The starting design is a 94-residue helical minibinder that rests three of its helices against an Rrf2 family transcriptional regulator from Pseudomonadota. All structures and binding effects described here are predicted by computation, and none has been measured.

Target sequence, possibly a single domain of the protein: MLDIRFPTAMQMVLCIAKADSEGRRCTSKILADGLDANPSFVRKMMVPLTRDGIIVSTLGRCGTTRLGRPADQITLCDIYTSVIEDKPLMAGRPDVPALCVVSANACWYFKQLAKEAEQASLDVLARRTVADALREIMQRNEVHPDQRCAS

Starting binder sequence: GESDEELKEEYLQQAFAFYYFILKNKKARESLSENKEAQALLNSPKFKKDMKEYLKNQRKELEKAYKKADEDEKELIKAMIKNVEEVEKFLDEN

Folding the sequences together gives this model.
Amino acid sequence: MLDIRFPTAMQMVLCIAKADSEGRRCTSKILADGLDANPSFVRKMMVPLTRDGIIVSTLGRCGTTRLGRPADQITLCDIYTSVIEDKPLMAGRPDVPALCVVSANACWYFKQLAKEAEQASLDVLARRTVADALREIMQRNEVHPDQRCAS
Amino acid sequence: GESDEELKEEYLQQAFAFYYFILKNKKARESLSENKEAQALLNSPKFKKDMKEYLKNQRKELEKAYKKADEDEKELIKAMIKNVEEVEKFLDEN
């Protein structure tokens, strides 16, 4: 099953950042409608993002959701680790019998490989901020205004 | 531009997000401690009074919403109440 928690949360935070820069309200309903996403799933992603101070929401007549800190101080890694709290995802085979040298050591080798791959991915995400991502998206939109995943 | 009360509420909402950022970020607190103009504004008795009243009202609205909320909304409201409580505590201690 595809895990869409990170891409959904990233899009949510980017939409909030854009709304903030334009002085517009951004509620959970506006986010769900704009992302064409299940409102319950959007609210579930908002929980860790709120807990970790990536977003801040208020109620009332002027209620809205804002960035909890400047866009250039939120990394994509911050978003990833907030919504993917449990350990991702390259699980080894548990309890493999030690029938040969490979079987006896495969779990250890896979775990080392998985940790290295995960860390490399986190390093990529840590080098980019919400401000960086929004700038790149806006620049692409200027060059390719059809706004699809096509080139 | 609506009423003066709406403009004040929007201003305090933005200030709430800023306080939460300061509370959670040591580098931001250190940078603020070196900015006398910002400190003078944030230490203003009127600003602190308005902010405490705003937070009290937010807590009340959140508690009302909690009673009527479904399970997903309750989890989010709990996180929001915690944010308000943390800023209230910060203001009381400073």

Binder helix 1 lies across the target's strand residues V56, T58 and R66 and reaches the loops beside them. Helix 4 meets the target from T58 to G60. Helix 5 follows a target helix from S40 to T50 and also touches S57 to L59. Each trial makes one mutation in the best design so far and is compared with that design.

Trial 1 makes E9S in binder helix 1, where the glutamate rests against the target's loop residue C62. The variant underperforms the starting design in silico and is dropped. Serine still touches C62, but binder Q13 loses its hydrogen bond to the C62 backbone. The longer glutamate may help hold this loop in place, and its charge may suit the neighboring target R61.

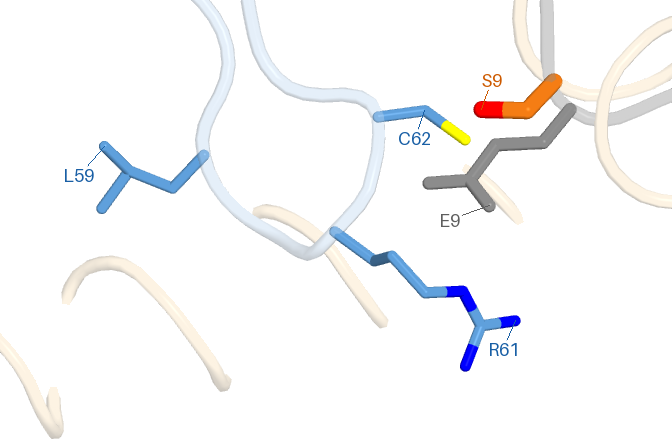
E9S is shown with target L59, R61 and C62, with the old side chain in gray, the new one in orange and the target's residues in blue. Throughout, dashed lines are the polar contacts of just the one model drawn; the text follows the consensus of the predictions, so the two can differ.

Trial 2 introduces N83S in helix 5, at an asparagine that only grazes target T50. Predicted affinity decreases, so the asparagine stays. Serine makes no consistent contact with the target. Elsewhere, binder Y20 gains a hydrogen bond to the T50 backbone and binder L76 meets target R43, while binder F21 loses target Q73. These mixed changes do not clearly explain the decline.

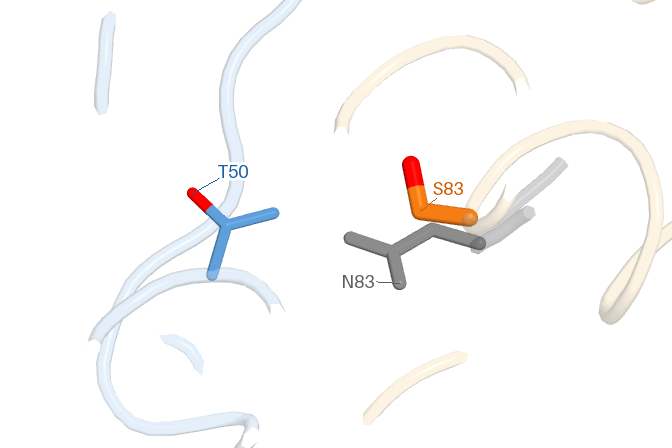
Binder mutation N83S is shown beside target T50.

In trial 3, E6Q removes the charge from a helix 1 glutamate that forms a salt bridge with target R61. The mutation is predicted to be harmless, but it brings no gain and is not kept. The salt bridge disappears and the glutamine lies against target C62. The ion pair seems to be worth little, as is common where water competes for both charges.

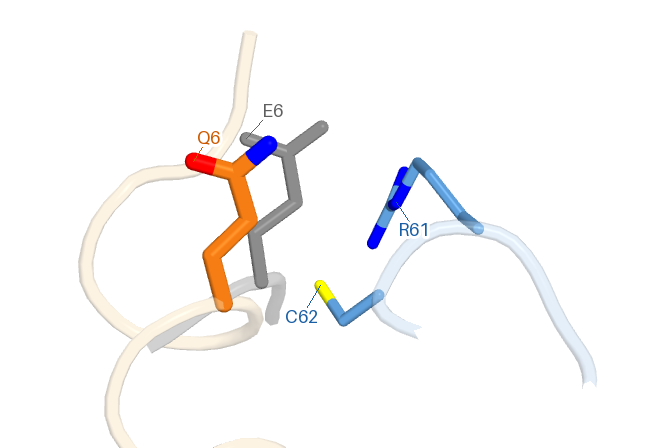
E6Q is shown with target R61 and C62.

Trial 4 tests M80G, removing a helix 5 side chain that lies against target S57, T58 and L59. Predicted affinity decreases sharply, and the mutation is rejected. The variant cannot be placed reliably on the target, so its contacts are unknown. Glycine probably leaves a gap where methionine supplied nonpolar surface, and its flexible backbone may also weaken the helix.

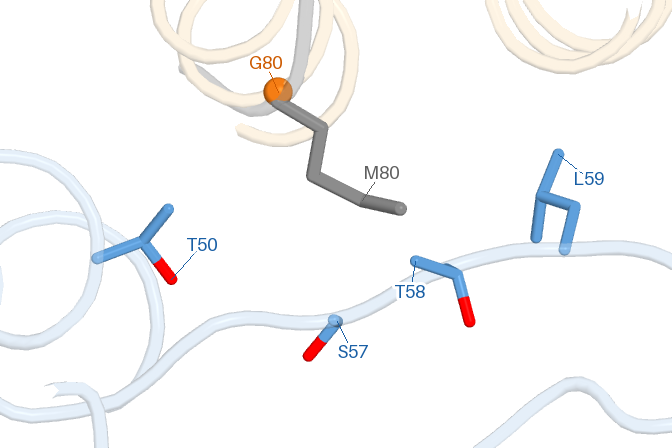
The M80G variant is laid onto the earlier design's pose, beside target T50, S57, T58 and L59.

Trial 5 makes Q13T in helix 1. The glutamine sits against target T58 and hydrogen bonds to T58, R66 and the backbone of C62. The variant performs about as well as the starting design in silico and is not adopted. Threonine loses the hydrogen bonds but stays against T58. In this design, close contact with the strand may be enough to make up for the missing polar interactions.

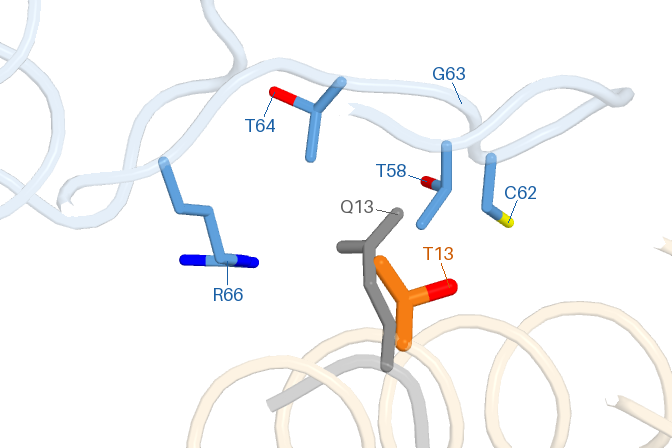
Q13T is shown among target T58, C62, G63, T64 and R66.

Trial 6 returns to the methionine that covers target S57 to L59, this time with M80Q. The mutation is predicted to be harmful and is discarded. Glutamine only brushes target T50 and S57. Binder E61 loses its hydrogen bond to the target G60 backbone, while binder L76 gains contact with target R43. Glutamine is close to methionine in length and is comfortable in a helix, so both substitutions at position 80 suggest a need for nonpolar bulk.

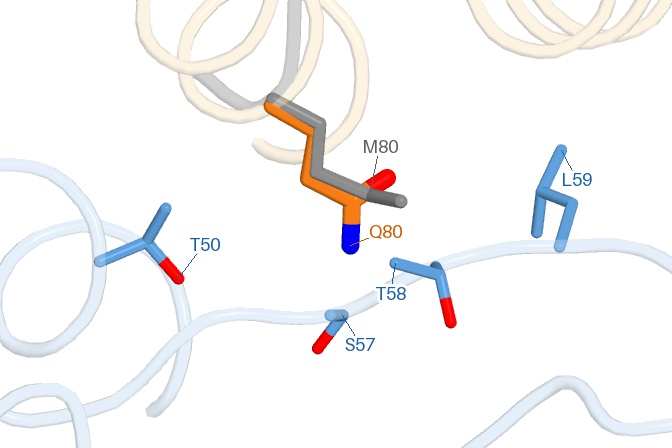
M80Q is shown with target T50, S57, T58 and L59.

Trial 7 places E61S in helix 4, where the glutamate hydrogen bonds to the backbone of target G60. Predicted affinity is essentially unchanged, and the glutamate is retained. Serine makes only a glancing contact with target L59, and binder L76 again meets target R43. The bond to G60 appears dispensable, which makes its loss an unlikely explanation for the M80Q result.

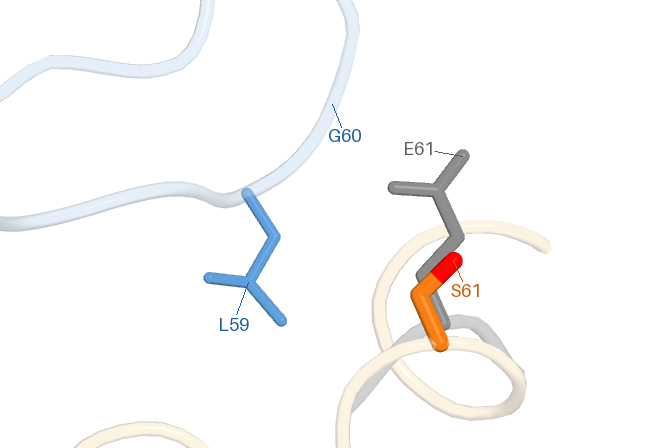
E61S is shown next to target L59 and G60.

In trial 8, Q58S shortens another helix 4 residue, a glutamine that leans on target T58 and hydrogen bonds to the L59 backbone. This variant underperforms in silico and is set aside. Serine has no lasting hold on the target, and the contacts of binder F16 with target T58 and binder E61 with target G60 also disappear. Binder Y20 and N83 gain hydrogen bonds to the backbones of target R51 and T50, respectively, but these do not compensate. Glutamine's reach probably helps seat helix 4 at the end of the target strand.

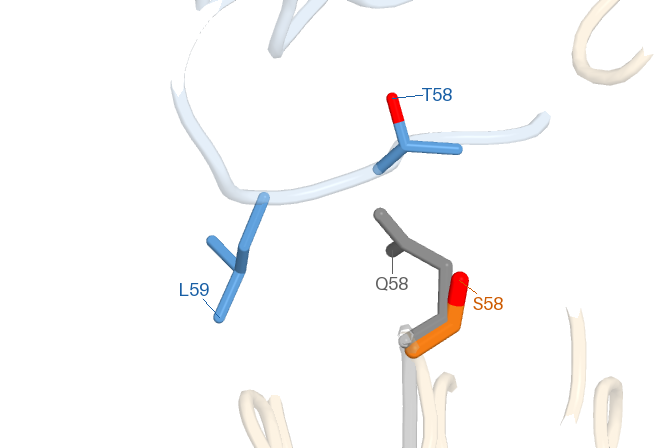
Q58S is shown with target T58 and L59.

Trial 9 makes D72E in helix 5, lengthening an aspartate that hydrogen bonds to target S40 and touches K44. The predicted effect is neutral, so the starting design stands. Glutamate keeps those contacts and adds salt bridges to target R43 and K44, while binder D70 loses its own salt bridge to R43. The longer acid seems partly to take over its neighbor's role, with no net benefit.

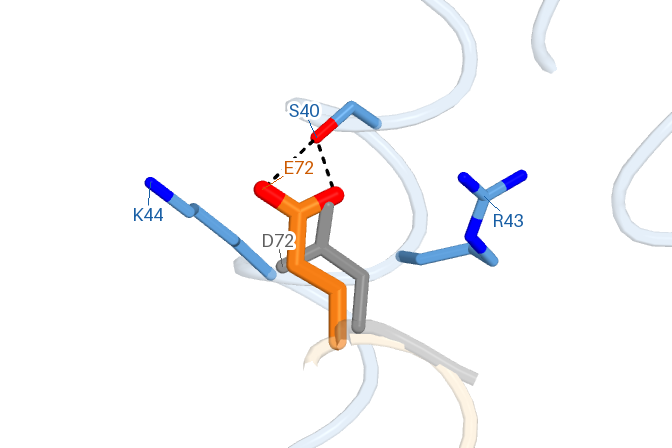
D72E is shown with target S40, R43 and K44.

Trial 10 tests F16A in helix 1, where the aromatic ring covers target V56 and T58. The variant underperforms by a wide margin in silico and is rejected. No dependable bound arrangement emerges for it. Alanine favors helices, so the likely cause is the missing ring, which buries nonpolar surface on the target strand and may also support the binder's own fold.

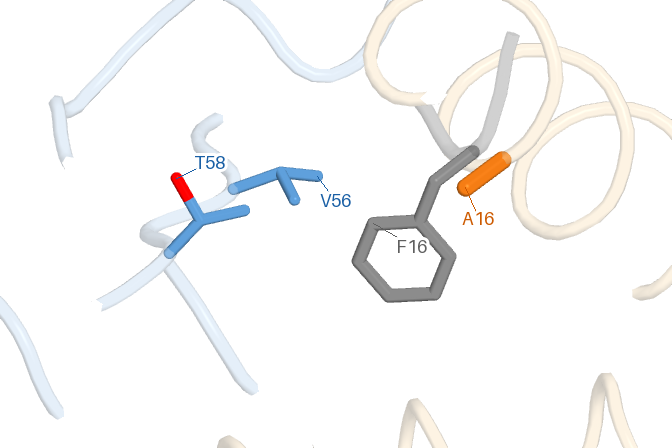
F16A is shown beside target V56 and T58.

Trial 11 introduces E75F in helix 5, at a glutamate with only marginal contact to target V47. Predicted affinity barely moves, and the mutation is not carried forward. Phenylalanine touches V47 just as lightly. A hydrophobic side chain helps when it can be buried, and this position appears to offer the ring little cover.

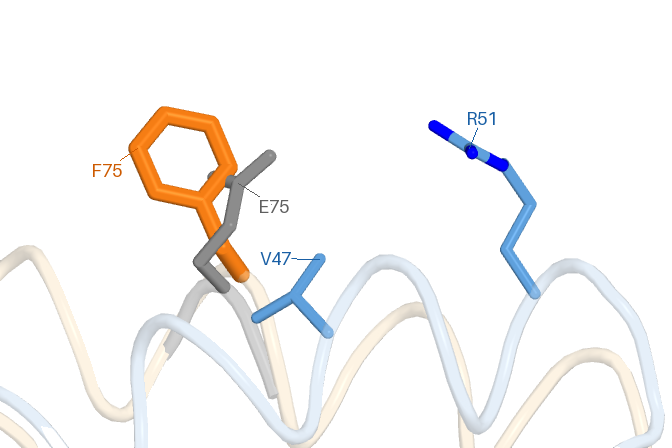
E75F is shown near target V47 and R51.

Trial 12 revisits the helix 1 glutamate paired with target R61, now with E6F. The variant roughly matches the starting design in silico, and the glutamate remains. The ring lies against target R61 and C62 in place of the salt bridge. Since an acid, an amide and an aromatic ring all fare similarly, position 6 appears to be tolerant.

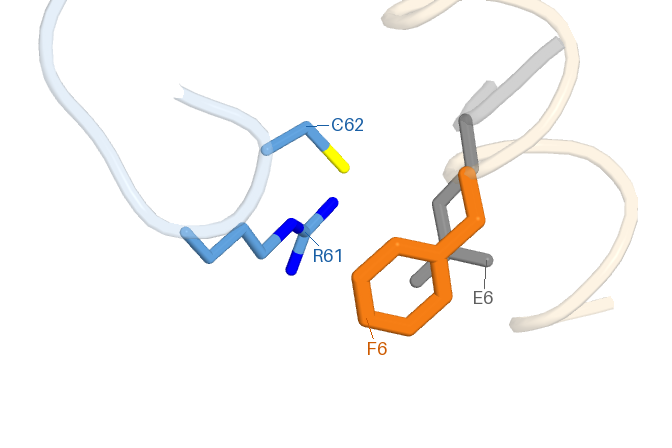
E6F is shown with target R61 and C62.

In trial 13, F21E replaces a helix 1 ring that contacts target R69, P70 and Q73. The mutation is predicted to be harmless, though not helpful, and is left out. Glutamate keeps contact with R69 and P70 and loses Q73. Unlike binder F16, this phenylalanine does not seem to be needed for its aromatic character, perhaps because the target loop it faces is fairly polar.

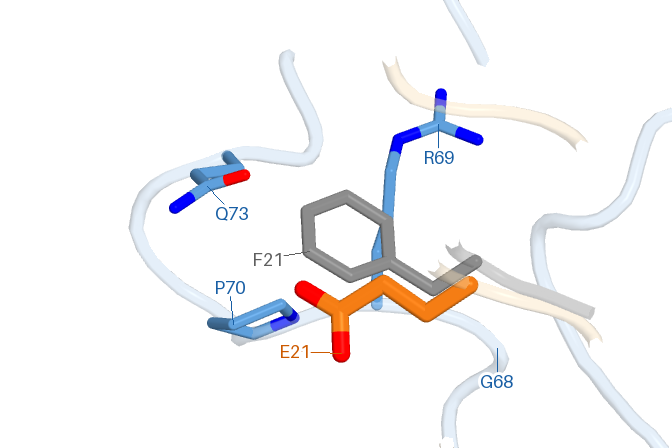
F21E is shown beside target G68, R69, P70 and Q73.

Trial 14 makes A79Q in helix 5, where the small alanine touches target T50. Predicted affinity increases substantially, and this variant becomes the best design so far. Glutamine keeps T50 and extends to target R51.

Helix 1 also adjusts. Binder Y20 gains a hydrogen bond to the target R51 backbone, binder Q13 settles against target R66, and binder A17 reaches target G68. In exchange, Q13 loses its bond to the target C62 backbone, binder F16 leaves target T58, and binder F21 leaves target P70. A long, neutral side chain plausibly fills space that alanine left open without repelling the arginine, and the reseating of helix 1 may supply part of the gain.

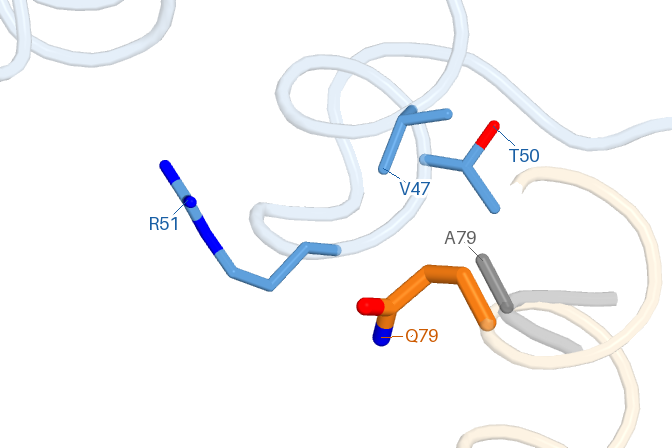
A79Q is shown with target V47, T50 and R51.

Trial 15 adds A17I to the A79Q design, at a helix 1 alanine that sits against target V56 and G68. The mutation is predicted to be harmful, so alanine is kept. Isoleucine holds both contacts and adds target R66. The contacts that binder Q13, F16 and F21 gave up in trial 14 return, while binder Y20 no longer rests against target R51. The branched side chain may be too bulky here, nudging helix 1 back toward its earlier seating despite the added contacts.

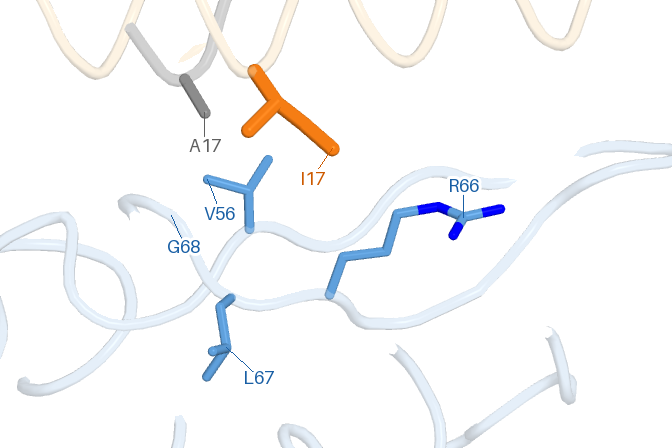
A17I is shown among target V56, R66, L67 and G68.

Trial 16 repeats D72E, now in the A79Q design, where the aspartate hydrogen bonds to target S40. Here predicted affinity decreases, and the mutation is dropped. Glutamate keeps the hydrogen bond, lies against target S40 and K44, and forms a salt bridge with K44, but binder Y20 again slips off target R51. The extra length helps in neither design, and in this one it may disturb the fit around R51. A mutation that is neutral in one background can thus be costly in another.

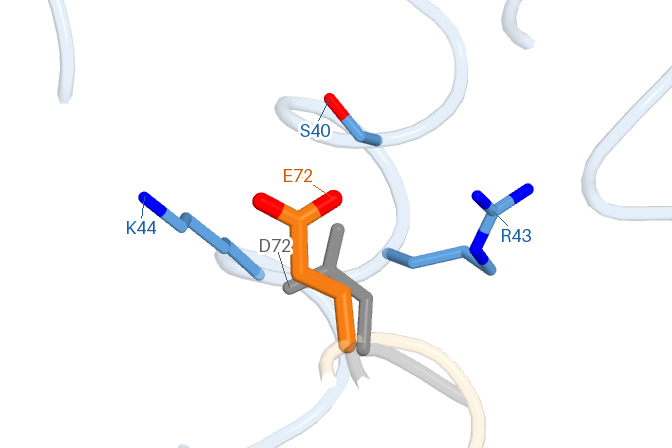
D72E in the A79Q design is shown with target S40, R43 and K44.

Trial 17 makes Q14R in helix 1, where the glutamine now only skims target R66. The variant outperforms the A79Q design in silico and becomes the best design so far, carrying both mutations. Arginine forms a salt bridge with target D20, and binder Y54 in helix 4 gains contact with target T58. The new positive charge also lies near target R66, which should be repulsive. The pairing with D20 and the added contact at T58 apparently outweigh that cost.

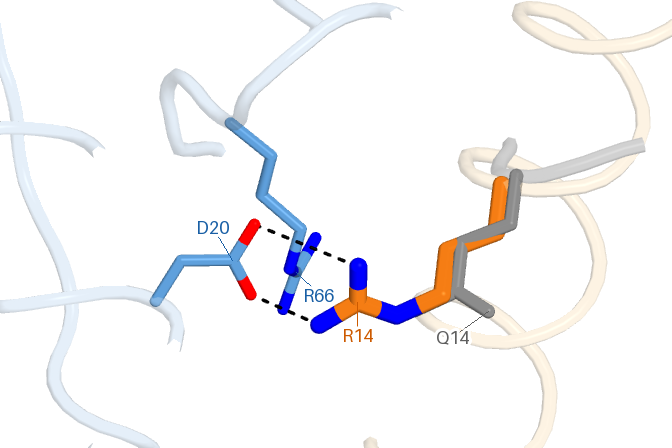
Q14R is shown with target D20 and R66.

Trial 18 tests Q13S in the design carrying Q14R and A79Q. Here the glutamine lies against target V56, T58 and R66, and hydrogen bonds to T58, R66 and the backbones of V56 and T64. The mutation is predicted to be harmful and is not kept. Serine retains only the hydrogen bond to R66. Binder E2, E10 and A17 lose contacts with target R61, R66 and G68, respectively, while binder E6, E9 and F16 gain contacts with target R61, C62 and T58.

Serine probably fills too little space against the strand, whereas the tolerated threonine of trial 5 still touched T58. The two were tested in different designs, however, so the glutamine may also have become more important since then.

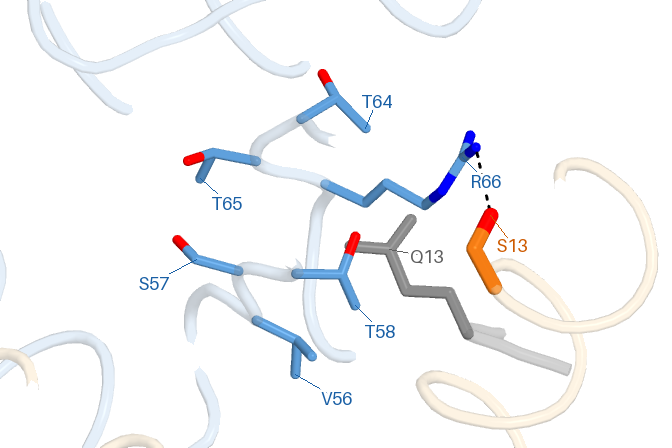
Q13S is shown among target V56, S57, T58, T64, T65 and R66.

The best design overall carries Q14R and A79Q. It greatly outperforms the starting design in silico, and its interface is predicted with confidence.

Final binder sequence: GESDEELKEEYLQRAFAFYYFILKNKKARESLSENKEAQALLNSPKFKKDMKEYLKNQRKELEKAYKKADEDEKELIKQMIKNVEEVEKFLDEN

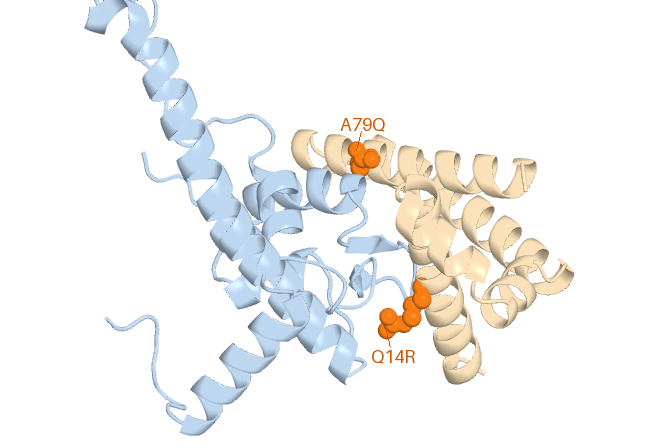
The whole final complex is shown with the target in pale blue, the binder in pale orange and the side chains that differ from the start as orange spheres.

The predictions favor a binder that covers the target from V56 to L59 with substantial nonpolar side chains, here F16 and M80. They also favor glutamine at binder positions 13 and 58, long enough both to lie against that stretch and to hydrogen bond to the target backbone. The largest predicted gain comes from a long, neutral side chain at binder position 79 that spans target T50 and R51, and a further gain comes from arginine at position 14, paired with target D20. Binder position 17 is better left small and position 72 left as aspartate, while E9 and N83 are each preferred over serine.

Binder positions 6, 21, 61 and 75 tolerate the substitutions tried in the starting design but gain nothing from them. The changes to avoid, by these predictions, are stripping the side chains at 16 or 80, making 80 polar, shortening 13 or 58 to serine, and adding bulk at 17 or length at 72, even where doing so creates new contacts.